# A minibinder against an Okeania aspartyl protease

The surface this binder covers consists of an exposed strand, the turn that follows it, and several neighbouring loops on an aspartyl protease from an unclassified Okeania. The target sequence may be one domain of that protein. The binder has 87 residues, with two helices and a short strand set between loops.

Target sequence: MQLVNKNSMGKITTSLVITNRIDQANASQGLISAEEVRSIALKDVLVDTGATTLCLPPEAIAQLGLEILKEVDVITATGLSKARIFQDAKISLLGREGTFECLELPGGRDALLGVLPLEALGIELDLQNQQLKVLPTSSNQTYLTIL

Starting binder: SRRRRRRRRRRLERLRERLEREREELVEEVQEEAEELGAPPSIFAVDSPDPDDEDAIEEYRERFREAIEAMKERLEEYREEERERQQ

Backbone model:
Amino acid sequence: MQLVNKNSMGKITTSLVITNRIDQANASQGLISAEEVRSIALKDVLVDTGATTLCLPPEAIAQLGLEILKEVDVITATGLSKARIFQDAKISLLGREGTFECLELPGGRDALLGVLPLEALGIELDLQNQQLKVLPTSSNQTYLTIL
Amino acid sequence: SRRRRRRRRRRLERLRERLEREREELVEEVQEEAEELGAPPSIFAVDSPDPDDEDAIEEYRERFREAIEAMKERLEEYREEERERQQ
């Protein structure tokens, strides 16, 4: 059972290492040094099944040097607004890795880890115990979404 | 023909106006309930439609409604959790 931080208000948080996947590819091909690969470690990333995607504050996106993919409409408790989607955020969580798009949050907010990355990594949310569970590797090691 | 293009343009303008009104009503509904419950933020992203493509606007309306329904389901789940926390 992987340990995650629990908040008194029923929140589930986790630590997350995020890396610019394009930098990794460039480094592996010798185009940049390993030290030039941009990566950050975030604490207290909120695991939020009310969000679809990985969501990062602008400061994190800027440190990672992620490139914009598109602009989207965003629906939140404060209403409808526009936001940018960035690409090539590689995350590592509970021994699993994947690369995802991420939604830019307004400044000053904590990062959010939404449903799609959790499903893709084979990580389940255990709300009764307010923790994350890694799905057994002995059955479905690849998490597939039916389209 | 010019007549057909003008008719299409007017239909497109009406569709955009209806979309804007519908979005505001749906968001307001969810916003009021979320604020009342003190629920944690929910974030749903929907691709913006090409404003000149009627099919894209209709697809957007469908996806927007689906997002609103998902937010309502989240609020109902939160309400049940609050009820259980009471005892």

All structures and binding effects described here are computed, not measured. Each trial mutates the incumbent, the best design so far, and is compared with it.

## The helices and the loop before the strand

Trial 1. What does Y60E do in helix 2, where the binder's Y60 lies against the target's D73 and hydrogen-bonds to it?

Prediction: The variant ranks far lower, and its position on the target becomes uncertain. Glutamate probably brings a repelling charge near D73 while giving up the ring's packing.

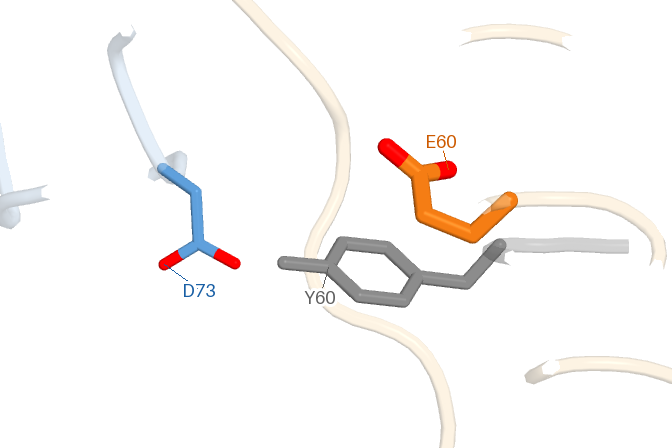
Y60E beside the target's D73, with the old side chain gray, the new one orange and target residues blue. Only one of the repeated predictions is pictured each time, with dashes for its possible hydrogen bonds; the description keeps to bonds found in a majority of the models.

Trial 2. How do R23E and R74F fare together? In helix 1, R23 forms a salt bridge with the target's D73 and touches L80. In helix 2, R74 rests on the target's T49 and G50, hydrogen-bonding to T49.

Prediction: The pair ranks higher and becomes the incumbent. E23 only grazes L80, F74 covers T49 and G50, and the binder's S42 and F44 lose contact with G50. A flat ring may suit this glycine-containing loop, but neither mutation can be credited alone.

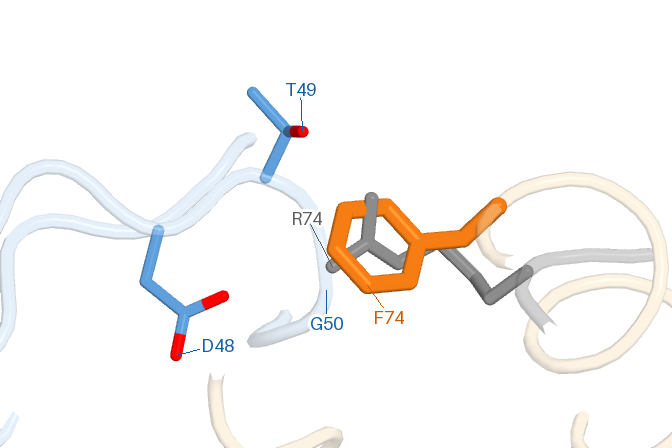
R74F with the target's D48, T49 and G50.

Trial 3. What follows from P41K, at a loop proline that brushes the target's L46, D48, G50, A51 and L112?

Prediction: A large drop in affinity is expected, and the binder has no reliable placement. Proline may hold the loop in shape, and lysine may fit poorly near the leucines.

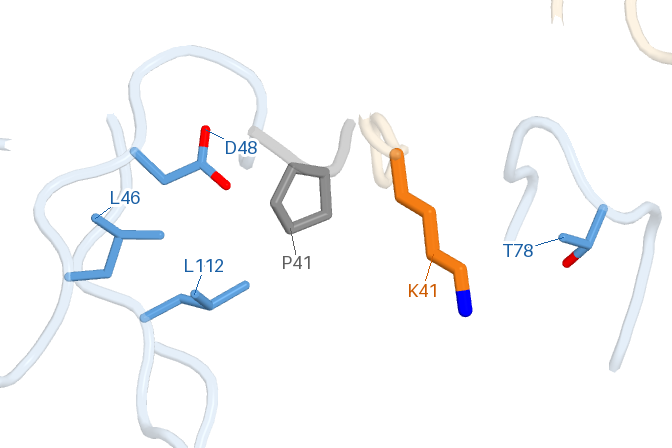
P41K with the target's L46, D48, T78 and L112.

Trial 4. How does Y60E fare in the new incumbent, where Y60 still touches and hydrogen-bonds to the target's D73?

Prediction: Again it ranks far lower, with no dependable binding position. The likely charge conflict appears to apply in both backgrounds.

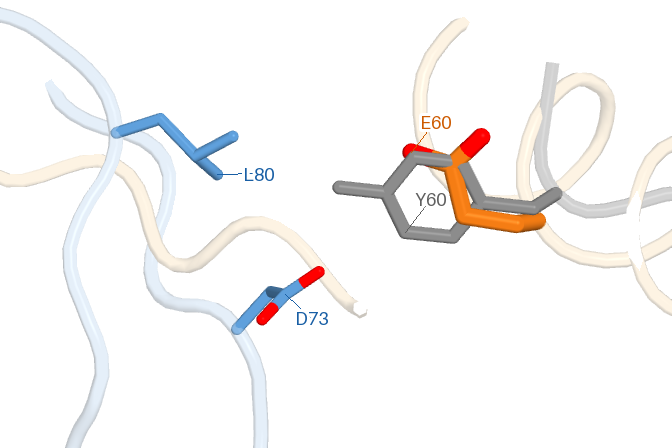
Y60E laid onto the earlier design's pose, with the target's D73 and L80.

Trial 5. What about Y60I with F64M? Y60 engages the target's D73, while F64, a helical turn away, lies against I75 and L80.

Prediction: The pair is expected to reduce affinity sharply and leaves the complex poorly defined. Losing two rings and a hydrogen bond could explain this, though the mutations' shares cannot be separated.

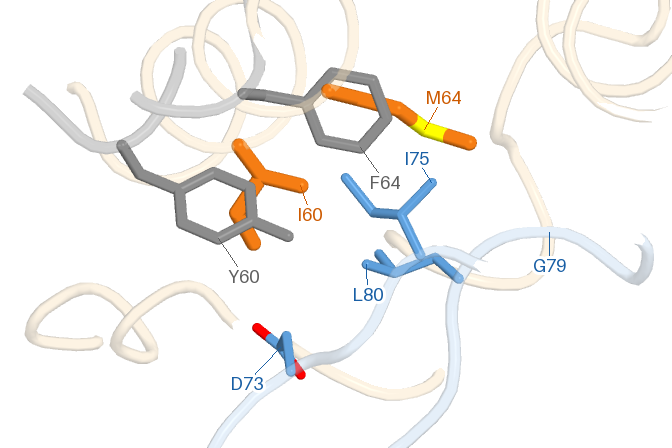
Y60I and F64M with the target's D73, I75, G79 and L80.

## The flanking loops and helix 1

Trial 6. What happens with D47W, just after the binder's strand, where D47 makes a salt bridge with the target's K70?

Prediction: This design ranks far lower and cannot be placed with confidence. Tryptophan removes the charge pairing, and its bulk may also disturb the loop.

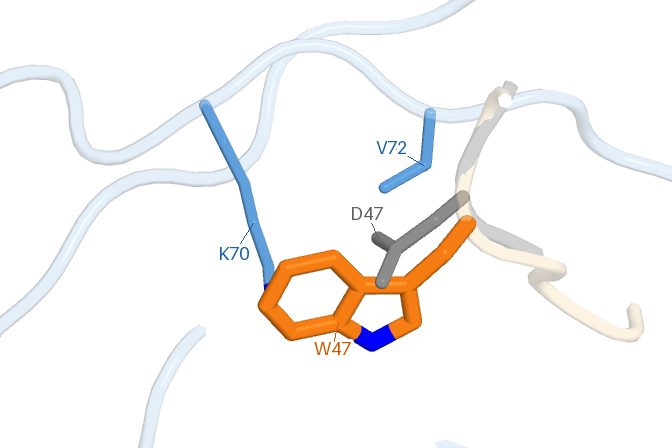
D47W with the target's K70 and V72.

Trial 7. How does Q31L affect helix 1, where Q31 touches the target's A77?

Prediction: It ranks lower, although L31 reaches both A77 and T78. The contacts do not explain the decline.

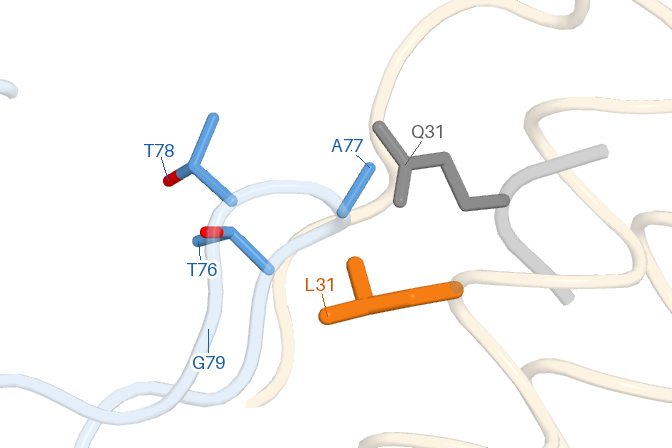
Q31L with the target's T76, A77, T78 and G79.

Trial 8. Does E36Q matter, at a helix 1 position with no lasting contact with the target?

Prediction: The ranking is essentially unchanged, so the incumbent stays. Q36 also makes no consistent contact, suggesting that this charge matters little.

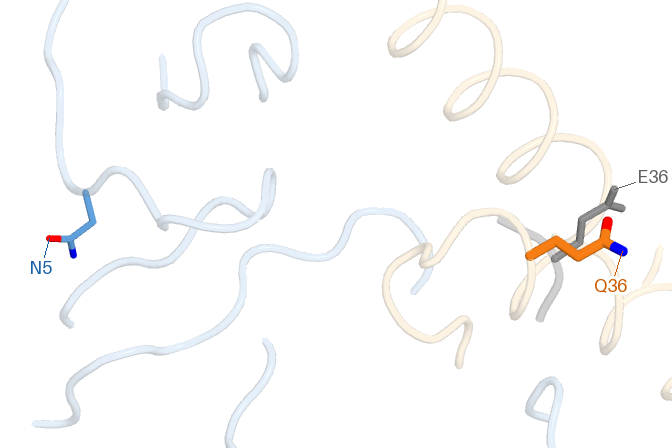
E36Q with the target's N5.

Trial 9. What is the effect of P40W, at a loop proline in faint contact with the target's D48?

Prediction: Affinity is expected to fall, and the binder's placement becomes doubtful. The large ring may crowd the loop, or the loop may need proline's stiffness.

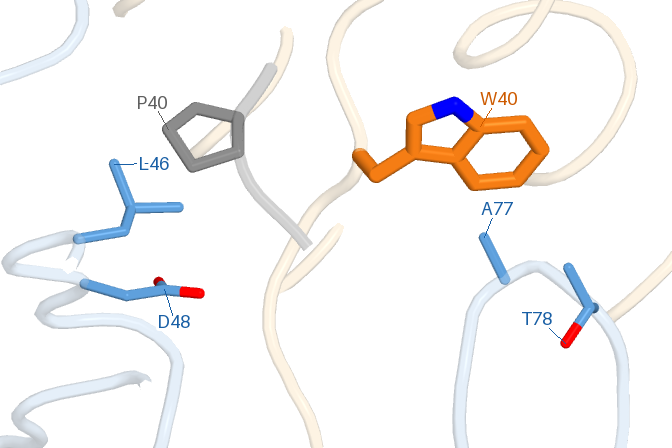
P40W with the target's L46, D48, A77 and T78.

Trial 10. What does S48H do in the loop after the strand, where S48 hydrogen-bonds to the target's D73 and K82?

Prediction: The mutant ranks lower. H48 leans on D73 and keeps that hydrogen bond but loses the one to K82, while the binder's R85 picks up the target's M9. A small hydroxyl, able to donate and accept, seems better suited to bridging the two charges.

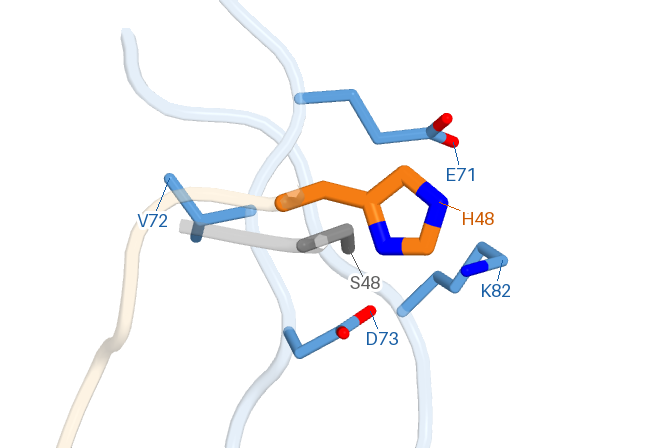
S48H with the target's E71, V72, D73 and K82.

## Along the helices

Trial 11. How does F74T fare, given that the binder's F74 covers the target's T49 and G50?

Prediction: It is expected to reduce affinity. T74 only skims T49 and is probably too short to cover the loop. This favors phenylalanine over threonine without settling which mutation helped in trial 2.

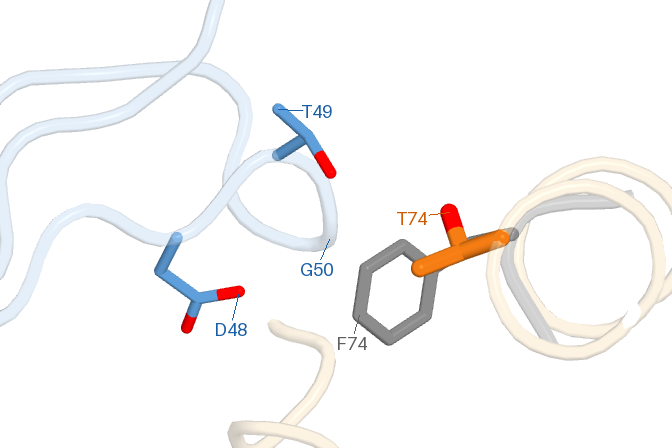
F74T with the target's D48, T49 and G50.

Trial 12. What comes of M71Y in helix 2, where M71 sits against the target's I75 and T76?

Prediction: It ranks about level and is not kept. Y71 retains both contacts and hydrogen-bonds to the backbone of A77. The binder's S42 regains G50, and its I43 trades A51 for V74 and L103. Either large side chain seems able to fill this space.

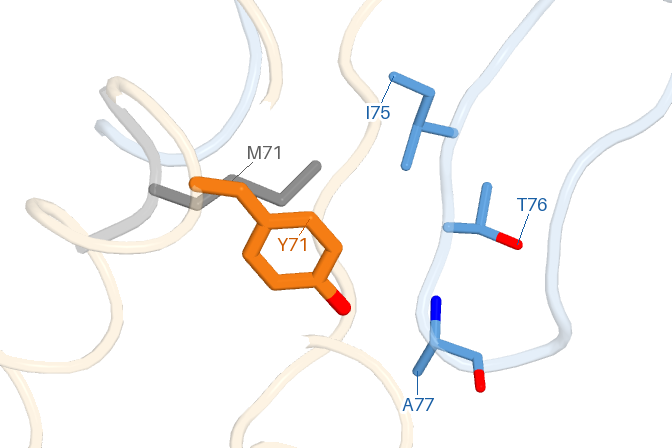
M71Y with the target's I75, T76 and A77.

Trial 13. What about E36N, given that E36 makes no consistent contact with the target?

Prediction: Little change in affinity is expected, and the incumbent stands. N36 likewise stays off the interface. A distant contact appears between the binder's E81 and the target's L127, without evident benefit.

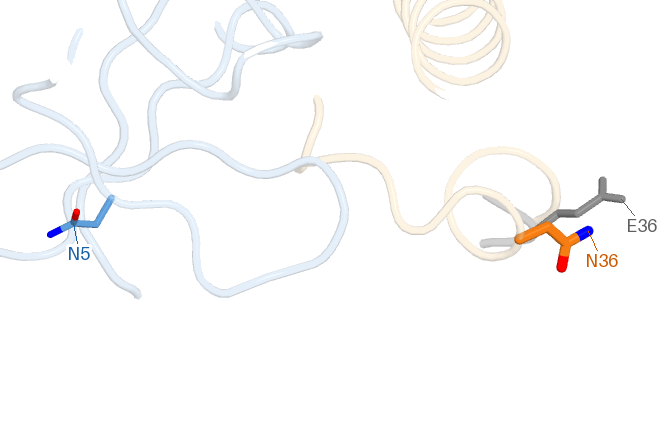
E36N with the target's N5.

## The strand and the outer end of helix 2

Trial 14. What does F44Y do in the binder's strand, where F44 shares a backbone hydrogen bond with the target's I75?

Prediction: It is expected to enhance affinity and becomes the incumbent. Y44 keeps that bond and reaches G50 and T52, while the binder's E81 meets L127. The hydroxyl may suit this fairly polar patch, although no new hydrogen bond is seen.

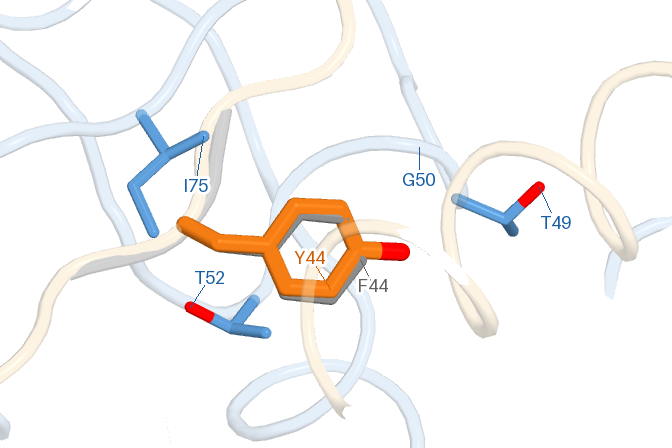
F44Y with the target's T49, G50, T52 and I75.

Trial 15. Does E82M make a difference in helix 2, where E82 has no persistent partner on the target?

Prediction: The two designs rank about equally, so E82 stays. M82 touches the target's M9 and the binder's R85 touches Q130, but Y44 loses G50. These peripheral gains may be too minor to count.

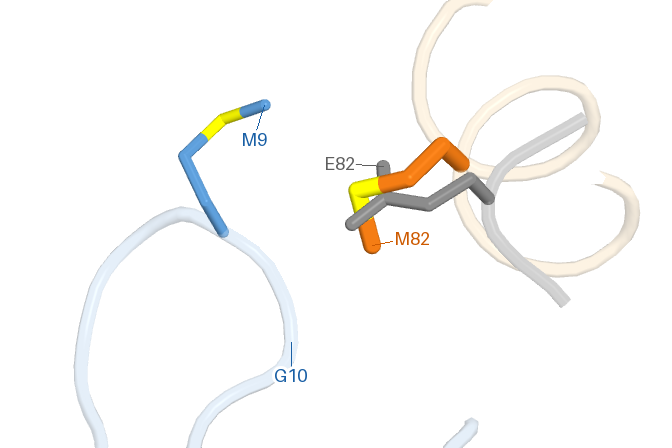
E82M with the target's M9 and G10.

Trial 16. How does A45P affect the binder's strand, where A45 touches the target's V72?

Prediction: The variant ranks higher and takes over as incumbent. P45 nestles against T52 and L103 instead. The binder's G38 gains a backbone hydrogen bond to K11, V27 reaches T78 and P40 settles on D48, while Q31 leaves A77. Proline may fill a shallow hollow and steady the strand between its hydrogen-bonded neighbours.

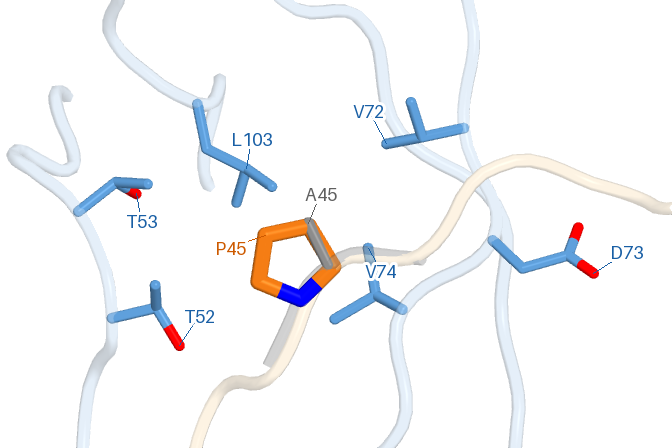
A45P with the target's T52, T53, V72, D73, V74 and L103.

Trial 17. What follows from V46A, where the strand's V46 shares a backbone hydrogen bond with the target's D73 and presses against D73 and I75?

Prediction: A steep loss of affinity is expected. A46 keeps the backbone bond but loses the packing, and the binder's G38 and P40 both let go of K11. Valine's branched side chain probably supports the strand pairing in a way alanine cannot.

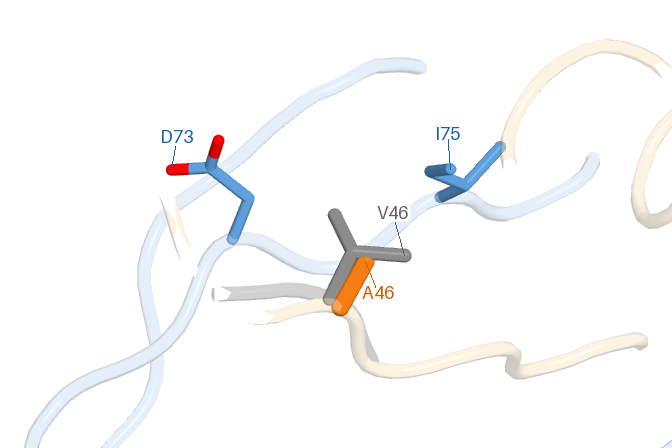
V46A with the target's D73 and I75.

## The interface as a whole

The best design is the one from trial 16, carrying R23E, F44Y, A45P and R74F. It ranks far higher than the starting binder, and its interface is predicted with confidence.

Final binder: SRRRRRRRRRRLERLRERLEREEEELVEEVQEEAEELGAPPSIYPVDSPDPDDEDAIEEYRERFREAIEAMKEFLEEYREEERERQQ

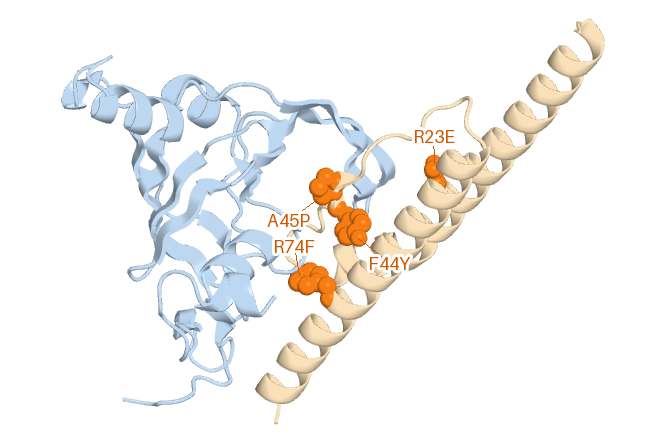
The final complex, with the target pale blue, the binder pale orange and side chains that differ from the start as orange spheres.

The predictions favor a binder strand that pairs with the target's D73 and I75 through the backbones of V46 and Y44, with I43 anchored to G50 and T52. Along this strand they prefer tyrosine at 44, proline at 45 and valine at 46. Tyrosine's advantage is less easily explained, since its contacts with G50 and T52 do not persist in the final model.

Around the target's charged K70, D73 and K82, the models favor matched polar partners: an acid at binder position 47, a small hydroxyl at 48 and tyrosine at 60. They also favor broad side chains from helix 2, with F64 and either methionine or tyrosine at 71 over the target's I75, and F74 over T49 and G50. Support for F64 rests on its contacts and a double mutation.

The predictions argue against an acid at 60, bulky rings at 47 or 48, shorter side chains at 46 or 74, leucine at 31, and replacing the loop prolines at 40 and 41. Positions 36 and 82 tolerate the mutations tried, and extra contacts alone do not reliably improve predicted affinity.